The target was an ABM domain-containing protein from Clostridium, and the sequence used may represent one domain of it.

Target sequence: MIIITAKSIVKQDKIDEFINLAKELVKKSVKESGCISYNLYQDINYENMFTFIEEWESKKAIKSHNDSDHFKTIVPELEKLREKSADINLYKKI

Its binding site combined a helical surface, including Lys59, Ile62, Lys63, Asn66 and Asp67, with a loop around Ser85 and a strand running from Asp87 to Leu90. The binder was an antibody Fv, made of heavy-chain (HC) and light-chain (LC) variable domains.

Starting design: VH: QVQLQESGPELVKPGASVKISCKASGYNIDDSKMSWVKQSNGKSLEWIGIIFPEFGIINYNQKFKGKATLTVDQASSTAYMQLNSLTSEDSAVYYCVRIDTKKNNRIYWGQGTTLTVSS VL: DIVLTQSPSSIYASLGERVTLTCKASQDVGGNLNWFQQKPGKSPKTLIYRTTNLADGVPSRFSGGGSGQDYSLTISSLEFEDIGIYYCLQDKGMTFTFGGGTRLEIK

The predicted pose of the binder on its target:
């Protein structure tokens, strides 16, 4: 099991657009083989800060996700809405 | 010992694309993160992006989105960076940088690829 | 993005002198702080990785230290071959950022 966290700081005037696109990514990603969970979270203190928390069965499942049509279509549009590069971290369950 | 070999110098025309290679000698590229760095005029260092081939994850500096594309060929242990729509501002030395995730994130630099975009 | 602030920007020091460079990160980098040297016309050479680890072939007069946001590189006894520019670099997660560099010259 592999955990990915991807934190985004979104342009203040693009928050609603980010949420709409990100929810579509979540909806499609949870249906993928090897996806244990895929959720979007908003920071309690900062309305423009969001984190995807993803759980995957294997690195193969992650590679398939990154090659998927919904990833390739939606993620570039999400990137345009951020203020800076995503903060991406990977974890294994102990 | 030298562990990274970049492709040789490139002289190209504005508007063209170039693909720079970085081969990891003696190591599996899946044991690495591969980062790319631009150095202009022998001074300014700018991070372009990083690829983690084991997971297929790529992260770009926002400045280089649409300009740079990072890929790997795992069979040959080679990382690639393609630069598109070249202008004179893209003239620089480009380094590949290997972070060895199996050896406490040791950092190795390629020898650099000089790119000259003639106006 | 994590910002690295190096100081001083330049050092003029005598042979045999102890020299210390500092690098302050805008947030905790968890010891993912590295130092490299670049000489004119040459590719960068890693000196220290993960705060304290000496890279292969680097003389023992080089040492690194620090934690959290505050890091240092020390040259215990300056030699003529140590002339060049020194940079700190953080590689936490899936990003790379650089300090502005410290130019080291011999009086």

Binder residues carry HC or LC throughout, and unprefixed residues belong to the target. Numbering is sequential along each chain, with no antibody scheme applied. All structures and binding changes came from a computational model judging predicted interfaces, and none was measured.

At the outset, CDR-H2 supplied most of the contact, reaching both helix and strand. Nearby HC framework residues met Ser85 and Glu79, while CDR-L3 rested on Ile88. Each variant was built on, and compared with, the best design so far, called the reference.

## Variant 1: HC 52 and 55

Given HC p.Phe52Asn and p.Phe55Tyr, the model expected greatly diminished binding. In CDR-H2, HC Phe52 had grazed Leu90, while HC Phe55 had packed against Ile2, Lys59, Ile62 and Leu90. The variant could not be placed confidently on the target. Both mutations added polarity near a largely hydrophobic patch, a plausible cost, but their effects could not be separated. The starting design remained the reference.

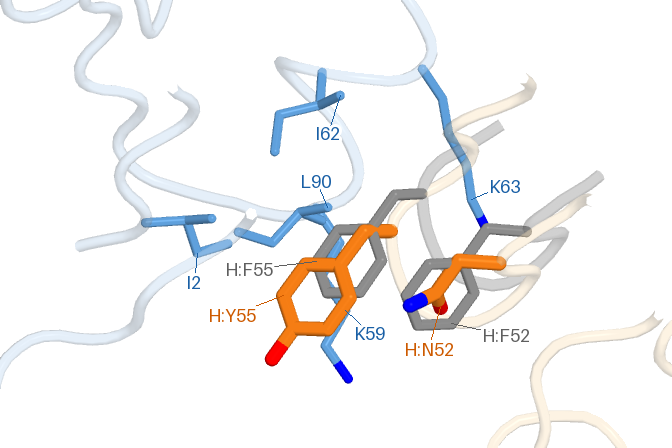
HC p.Phe55Tyr and p.Phe52Asn near Ile2, Lys59, Ile62 and Leu90, with old side chains gray, new ones orange and target residues blue. Dashes in these pictures mark polar contacts in a single prediction; the text follows the consensus of the predictions, so the two can differ.

## Variant 2: HC 52, 56 and 57

The variant with HC p.Phe52Val, p.Gly56Tyr and p.Ile57His showed much poorer predicted binding. HC Gly56 had made a backbone hydrogen bond to Asn66, and HC Ile57 had lain against Ile62, Ile88 and Leu90. No reliable pose emerged. A polar histidine among aliphatic side chains, or a large ring replacing glycine, may have disrupted the fit. All three mutations were dropped.

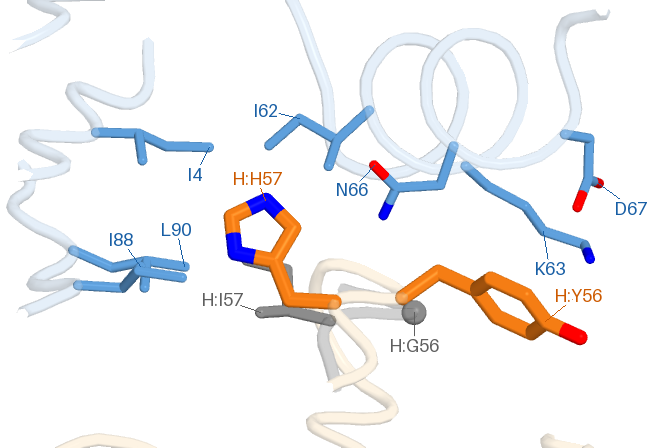
HC p.Ile57His and p.Gly56Tyr beside Ile62, Asn66, Ile88 and Leu90.

## Variant 3: HC 55 and LC 94

When HC p.Phe55Val and LC p.Met94Phe were applied, contact with the target was predicted to strengthen. HC Val55 kept the packing on Lys59 and Ile62 and the backbone hydrogen bond to Asn66, but no longer reached Ile2 or Leu90. In CDR-L3, LC Phe94 covered both Ile88 and Leu90, where methionine had packed only on Ile88.

Leu90 thus passed from one chain to the other. An aromatic ring may have suited that hydrophobic strand better from the LC side, although neither mutation was tested alone. This variant became the reference.

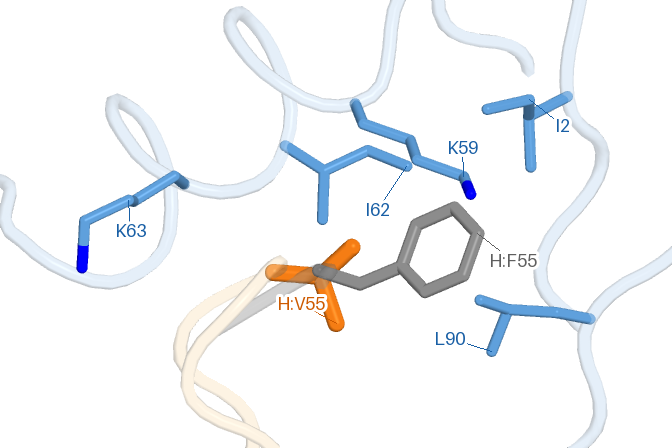
HC p.Phe55Val with Ile2, Lys59, Ile62 and Leu90.

## Variant 4: HC 54 and 56

With HC p.Glu54Ala and p.Gly56Ile, the model expected binding to fall sharply. HC Glu54 had packed against Lys59 and formed a salt bridge with it, whereas HC Gly56 only brushed Lys63 and Asn66. The new complex had no dependable geometry. Alanine could not pair with lysine's charge, and isoleucine brought branched, nonpolar bulk to a polar surface, so either could have contributed. The reference stood.

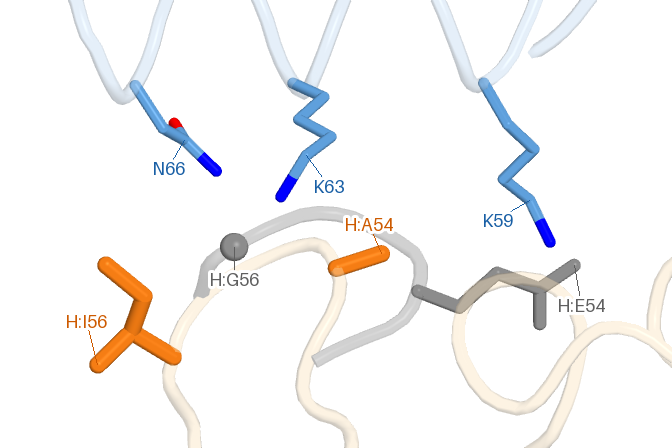
HC p.Glu54Ala and p.Gly56Ile facing Lys59, Lys63 and Asn66.

## Variant 5: HC 30, 32 and 56

The combination of HC p.Asp30Asn, p.Ser32Asn and p.Gly56Ser showed better predicted binding. The two CDR-H1 positions made no steady target contact before or after. HC Ser56, however, turned glycine's glancing contact into hydrogen bonds with Lys63 and Asp67, plus a backbone bond to Asn66. HC Gln62 also gained packing on Lys84.

A small hydroxyl group can both donate and accept hydrogen bonds, which suits neighbors of opposite charge. Serine was therefore the likeliest contributor, though indirect CDR-H1 effects could not be excluded. All three mutations entered the reference.

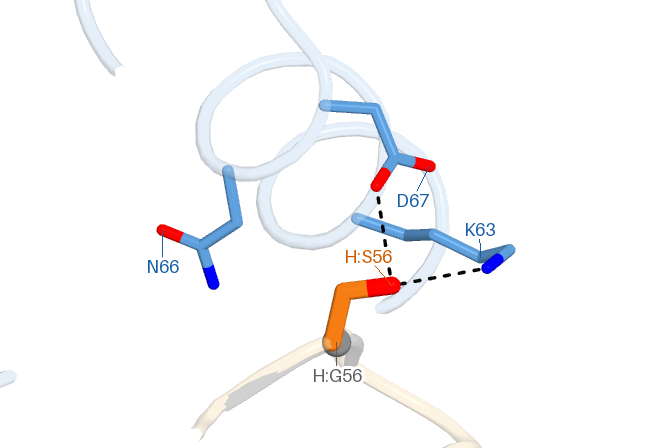
HC p.Gly56Ser beside Lys63, Asn66 and Asp67.

## Variant 6: HC 56 and LC 93

When HC p.Ser56Tyr and LC p.Gly93Ala were introduced, the modelled interaction weakened greatly. HC Tyr56 packed on Lys63 and kept the backbone bond to Asn66, but serine's hydrogen bonds to Lys63 and Asp67 disappeared. In CDR-L3, LC Ala93 skimmed Ile88 and Asn89 as glycine had. Elsewhere, HC Gln74 gained a hydrogen bond to Lys63, and HC Lys102 was no longer near the like-charged Lys59. Those apparent benefits did not compensate, and neither mutation was kept.

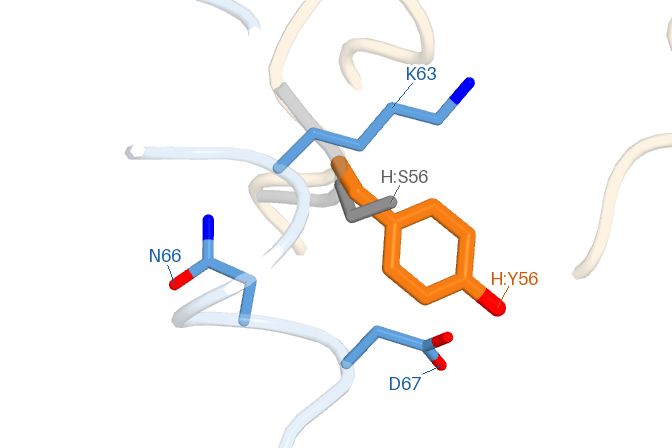
HC p.Ser56Tyr with Lys63, Asn66 and Asp67.

## Variant 7: HC 56

Given HC p.Ser56Tyr alone, the model expected diminished binding. The ring now packed on Asn66 and the backbone bond persisted, but the bonds to Lys63 and Asp67 were again lost. HC Gln74 bonded to Lys63, while HC Gln62 left Lys84. Tyrosine's hydroxyl probably sat too far out to replace serine's.

The milder loss suggested that LC Ala93 had added a cost in variant 6, though its own contacts did not show why. HC Ser56 stayed.

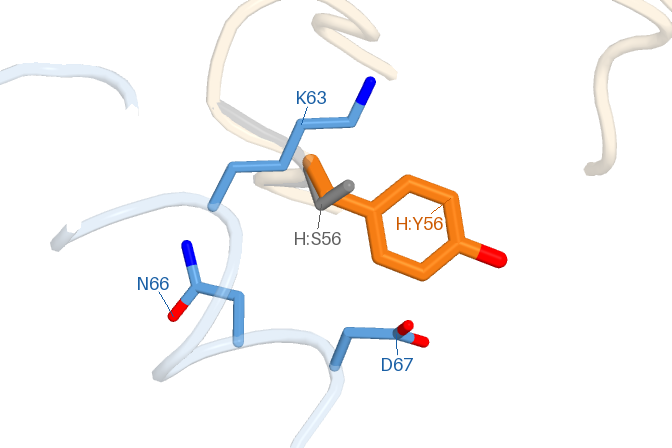
HC p.Ser56Tyr as a single mutation, near Lys63, Asn66 and Asp67.

## Variant 8: HC 54 and 55

The HC p.Glu54Tyr and p.Val55Glu variant showed far poorer computed binding. It removed the salt-bridge partner of Lys59 and put a carboxylate where valine had packed on Lys59 and Ile62. The model found no convincing arrangement. Shifting the acid along by one residue evidently did not preserve the interaction, perhaps because charge was unwelcome against Ile62. The reference was unchanged.

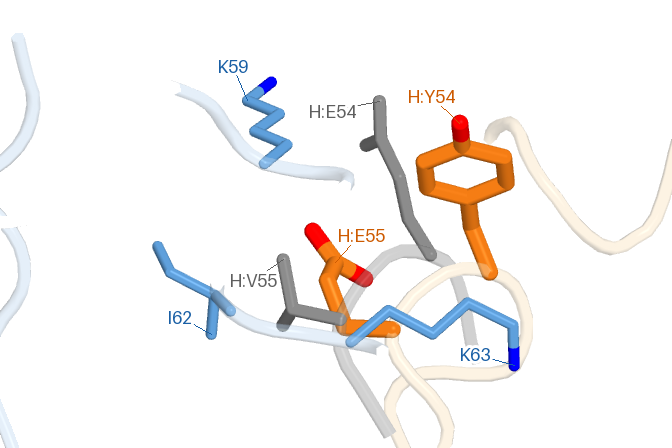
HC p.Val55Glu and p.Glu54Tyr, laid onto the reference pose near Lys59, Ile62 and Lys63.

## Variant 9: LC 95

When LC p.Thr95Ile was applied, binding was predicted to strengthen. This CDR-L3 position lay at the rim of the interface, where threonine had lightly touched Ser85 and Ala86 and isoleucine lightly touched Ala86 and Asp87. Such marginal contacts did not explain the gain. Isoleucine keeps threonine's branching while adding nonpolar bulk, and it may have steadied the loop beside LC Phe94. The mutation was carried into the reference.

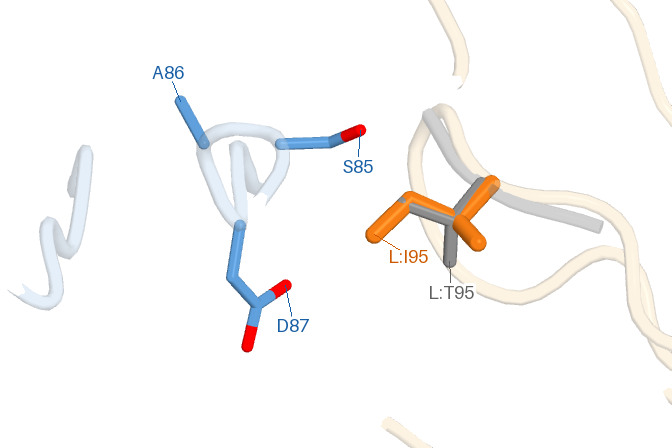
LC p.Thr95Ile alongside Ser85, Ala86 and Asp87.

## Variant 10: HC 54 and LC 94

For HC p.Glu54Tyr with LC p.Phe94Val, the model expected severely diminished binding. The reference had used these positions for the Lys59 salt bridge and for packing on Ile88 and Leu90. No trustworthy pose remained. Tyrosine lacked the charge and valine probably lacked the reach, so the helix and strand contacts may have suffered together. Both mutations were discarded.

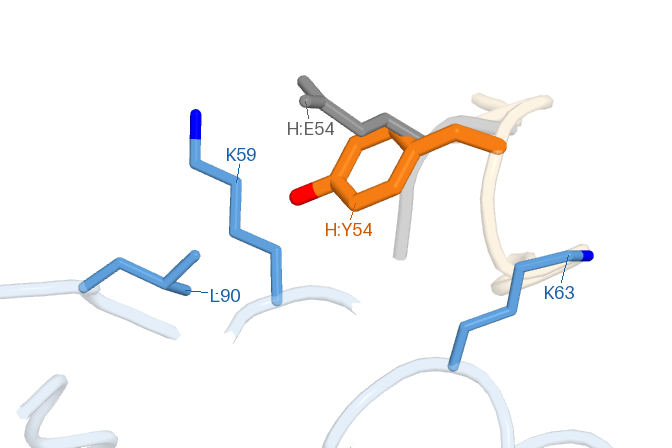
HC p.Glu54Tyr, overlaid on the reference pose with Lys59, Lys63 and Leu90.

## Variant 11: HC 53 and 54, LC 92

The variant carrying HC p.Pro53Val, HC p.Glu54Pro and LC p.Lys92Gln showed much poorer predicted binding. HC Pro53 and LC Lys92 had only grazed Lys63 and Asn89, respectively, while HC Glu54 had paired with Lys59. The binder's placement became uncertain. Besides deleting the acid, moving a proline changed which backbone angles were allowed and may have reshaped CDR-H2. None of these mutations was retained.

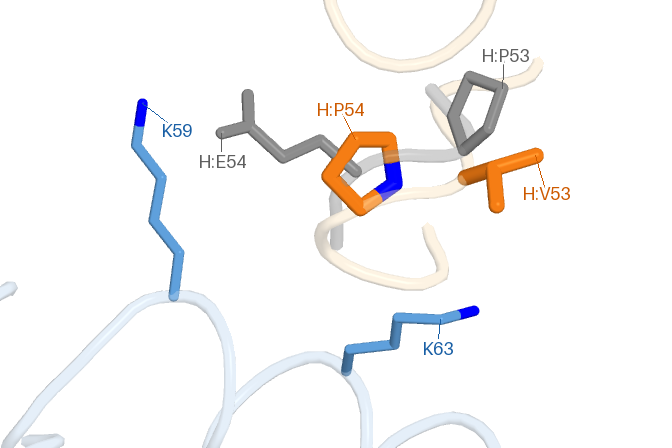
HC p.Glu54Pro and p.Pro53Val, superposed on the reference pose beside Lys59 and Lys63.

## Variant 12: LC 92

When LC p.Lys92Arg was applied, predicted binding persisted essentially unchanged. Lysine had brushed Asn89, and arginine also reached Asp87 and Tyr91, but only faintly and without a salt bridge. LC Asp1 gained packing on Lys84. Exchanging one long cation for another at the periphery apparently mattered little, and the reference kept lysine.

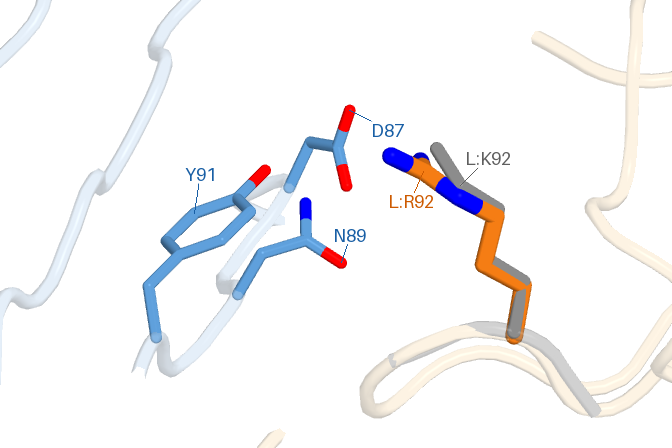
LC p.Lys92Arg near Asp87, Asn89 and Tyr91.

## Variant 13: HC 54, 55 and 57

Given HC p.Glu54Leu, p.Val55Trp and p.Ile57Gly, the model expected a large loss of binding. The original residues had supplied the Lys59 salt bridge, compact packing on Lys59 and Ile62, and packing on Ile88, respectively. The variant adopted no well-defined pose. Lost charge, crowding at the helix and a gap over the strand were all possible causes. The reference was retained.

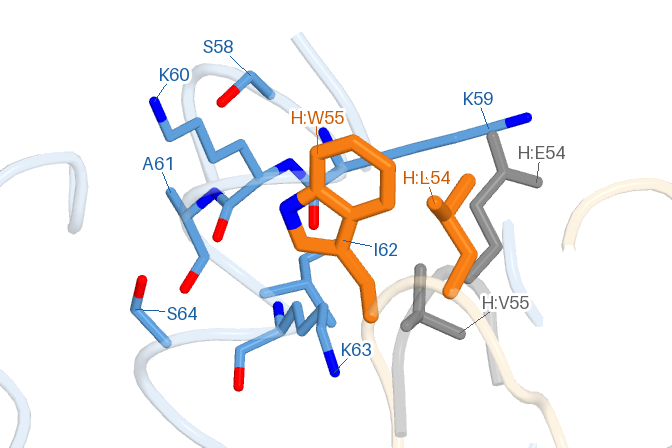
HC p.Val55Trp and p.Glu54Leu, placed on the reference pose near Lys59, Ile62 and Lys63.

## Variant 14: HC 55 and 56

The HC p.Val55Tyr and p.Ser56Gly variant showed far poorer modelled binding. HC Tyr55 preserved valine's contacts and extended to Leu90, but HC Gly56 gave up the hydrogen bonds to Lys63 and Asp67. HC Ile57 also lost its packing on Ile88. LC Asp1 gaining Lys84, and HC Lys65 leaving the like-charged Arg82, did not make up the difference.

The larger ring may have displaced its neighbors just as serine's bonds were removed. Wider reach at one position thus came with a worse predicted interface, and the pair was rejected.

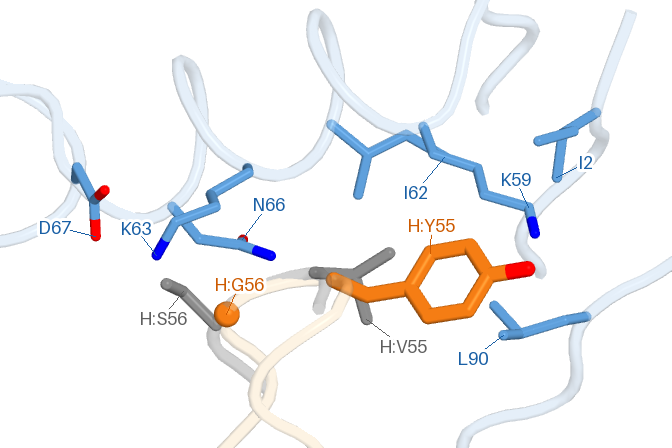
HC p.Val55Tyr and p.Ser56Gly with Lys59, Ile62, Lys63, Asp67 and Leu90.

## Variant 15: LC 94

When LC p.Phe94Trp was applied, the predicted interaction weakened drastically. Phenylalanine had packed on Ile88 and Leu90, whereas tryptophan left the model unable to settle on a pose. Because this mutation came alone, the loss could be assigned to it. The larger indole probably exceeded the space available over the strand. LC Phe94 stayed.

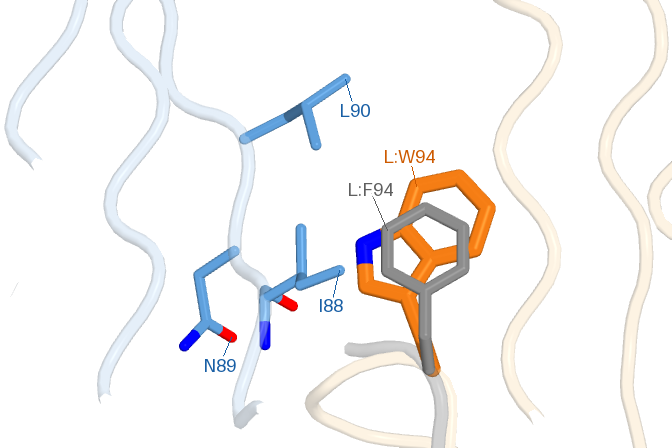
LC p.Phe94Trp beside Ile88, Asn89 and Leu90.

## Variant 16: HC 54, 56 and 59

With HC p.Glu54Gln, p.Ser56His and p.Asn59Phe, the model expected greatly diminished binding. The replaced residues had bonded to Lys59, to Lys63 and Asp67, and to the Ala86 backbone, respectively. No credible pose was obtained. Glutamine kept glutamate's shape without its charge, histidine was bulkier than serine, and phenylalanine had no polar group to offer Ala86. Any of these could have mattered, and the reference stood.

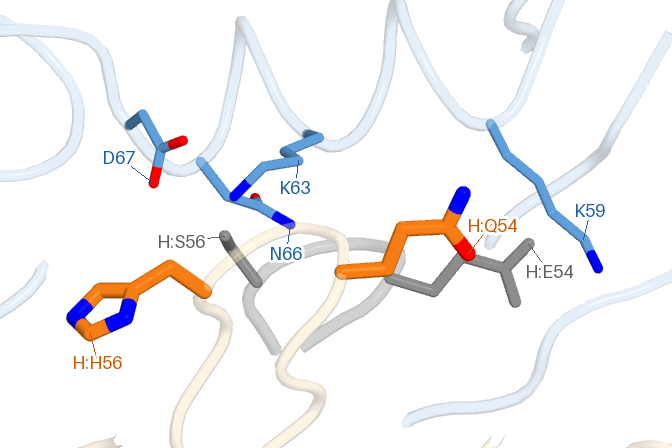
HC p.Glu54Gln and p.Ser56His, laid onto the reference pose with Lys59, Lys63 and Asp67.

## The resulting design

The best design overall was variant 9, which combined HC p.Asp30Asn, p.Ser32Asn, p.Phe55Val and p.Gly56Ser with LC p.Met94Phe and p.Thr95Ile. Its predicted binding was far better than the starting design's, although confidence in its interface was only moderate.

Final design: VH: QVQLQESGPELVKPGASVKISCKASGYNINDNKMSWVKQSNGKSLEWIGIIFPEVSIINYNQKFKGKATLTVDQASSTAYMQLNSLTSEDSAVYYCVRIDTKKNNRIYWGQGTTLTVSS VL: DIVLTQSPSSIYASLGERVTLTCKASQDVGGNLNWFQQKPGKSPKTLIYRTTNLADGVPSRFSGGGSGQDYSLTISSLEFEDIGIYYCLQDKGFIFTFGGGTRLEIK

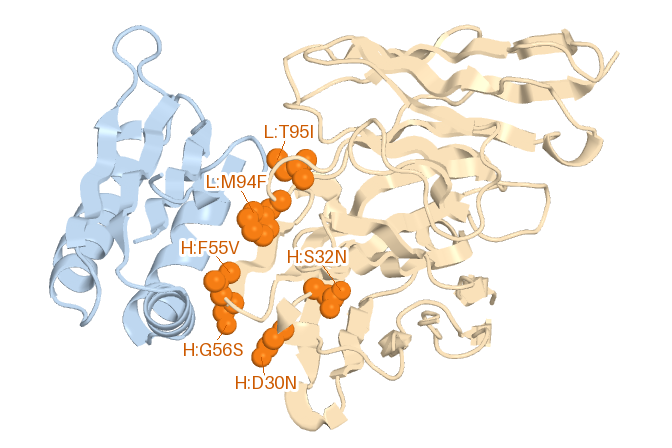
The whole final complex, with the target pale blue, the binder pale orange and side chains that differ from the start as orange spheres.

## What the predictions favored

Along the helix, the predictions favored an acid at HC 54 for Lys59, a compact hydrophobe at HC 55 against Lys59 and Ile62, and a small hydroxyl at HC 56 for Lys63 and Asp67. Every variant lacking HC Glu54 lost its pose, although each carried other mutations too.

Over the strand, they favored phenylalanine at LC 94 on Ile88 and Leu90, supported by HC Ile57 on Ile88 and accompanied by isoleucine at LC 95. HC Asn59, Tyr60 and Gln62 hydrogen-bonded to the target's loop, and HC Lys65 formed a salt bridge with Glu79, but these were never probed individually. LC 92 accepted either lysine or arginine.

The clearest things to avoid were tyrosine at HC 56 and tryptophan at LC 94, each unfavorable alone. Combined mutations also argued against removing the HC 54 charge, placing bulky rings or an acid at HC 55, and giving up the aliphatic side chain at HC 57.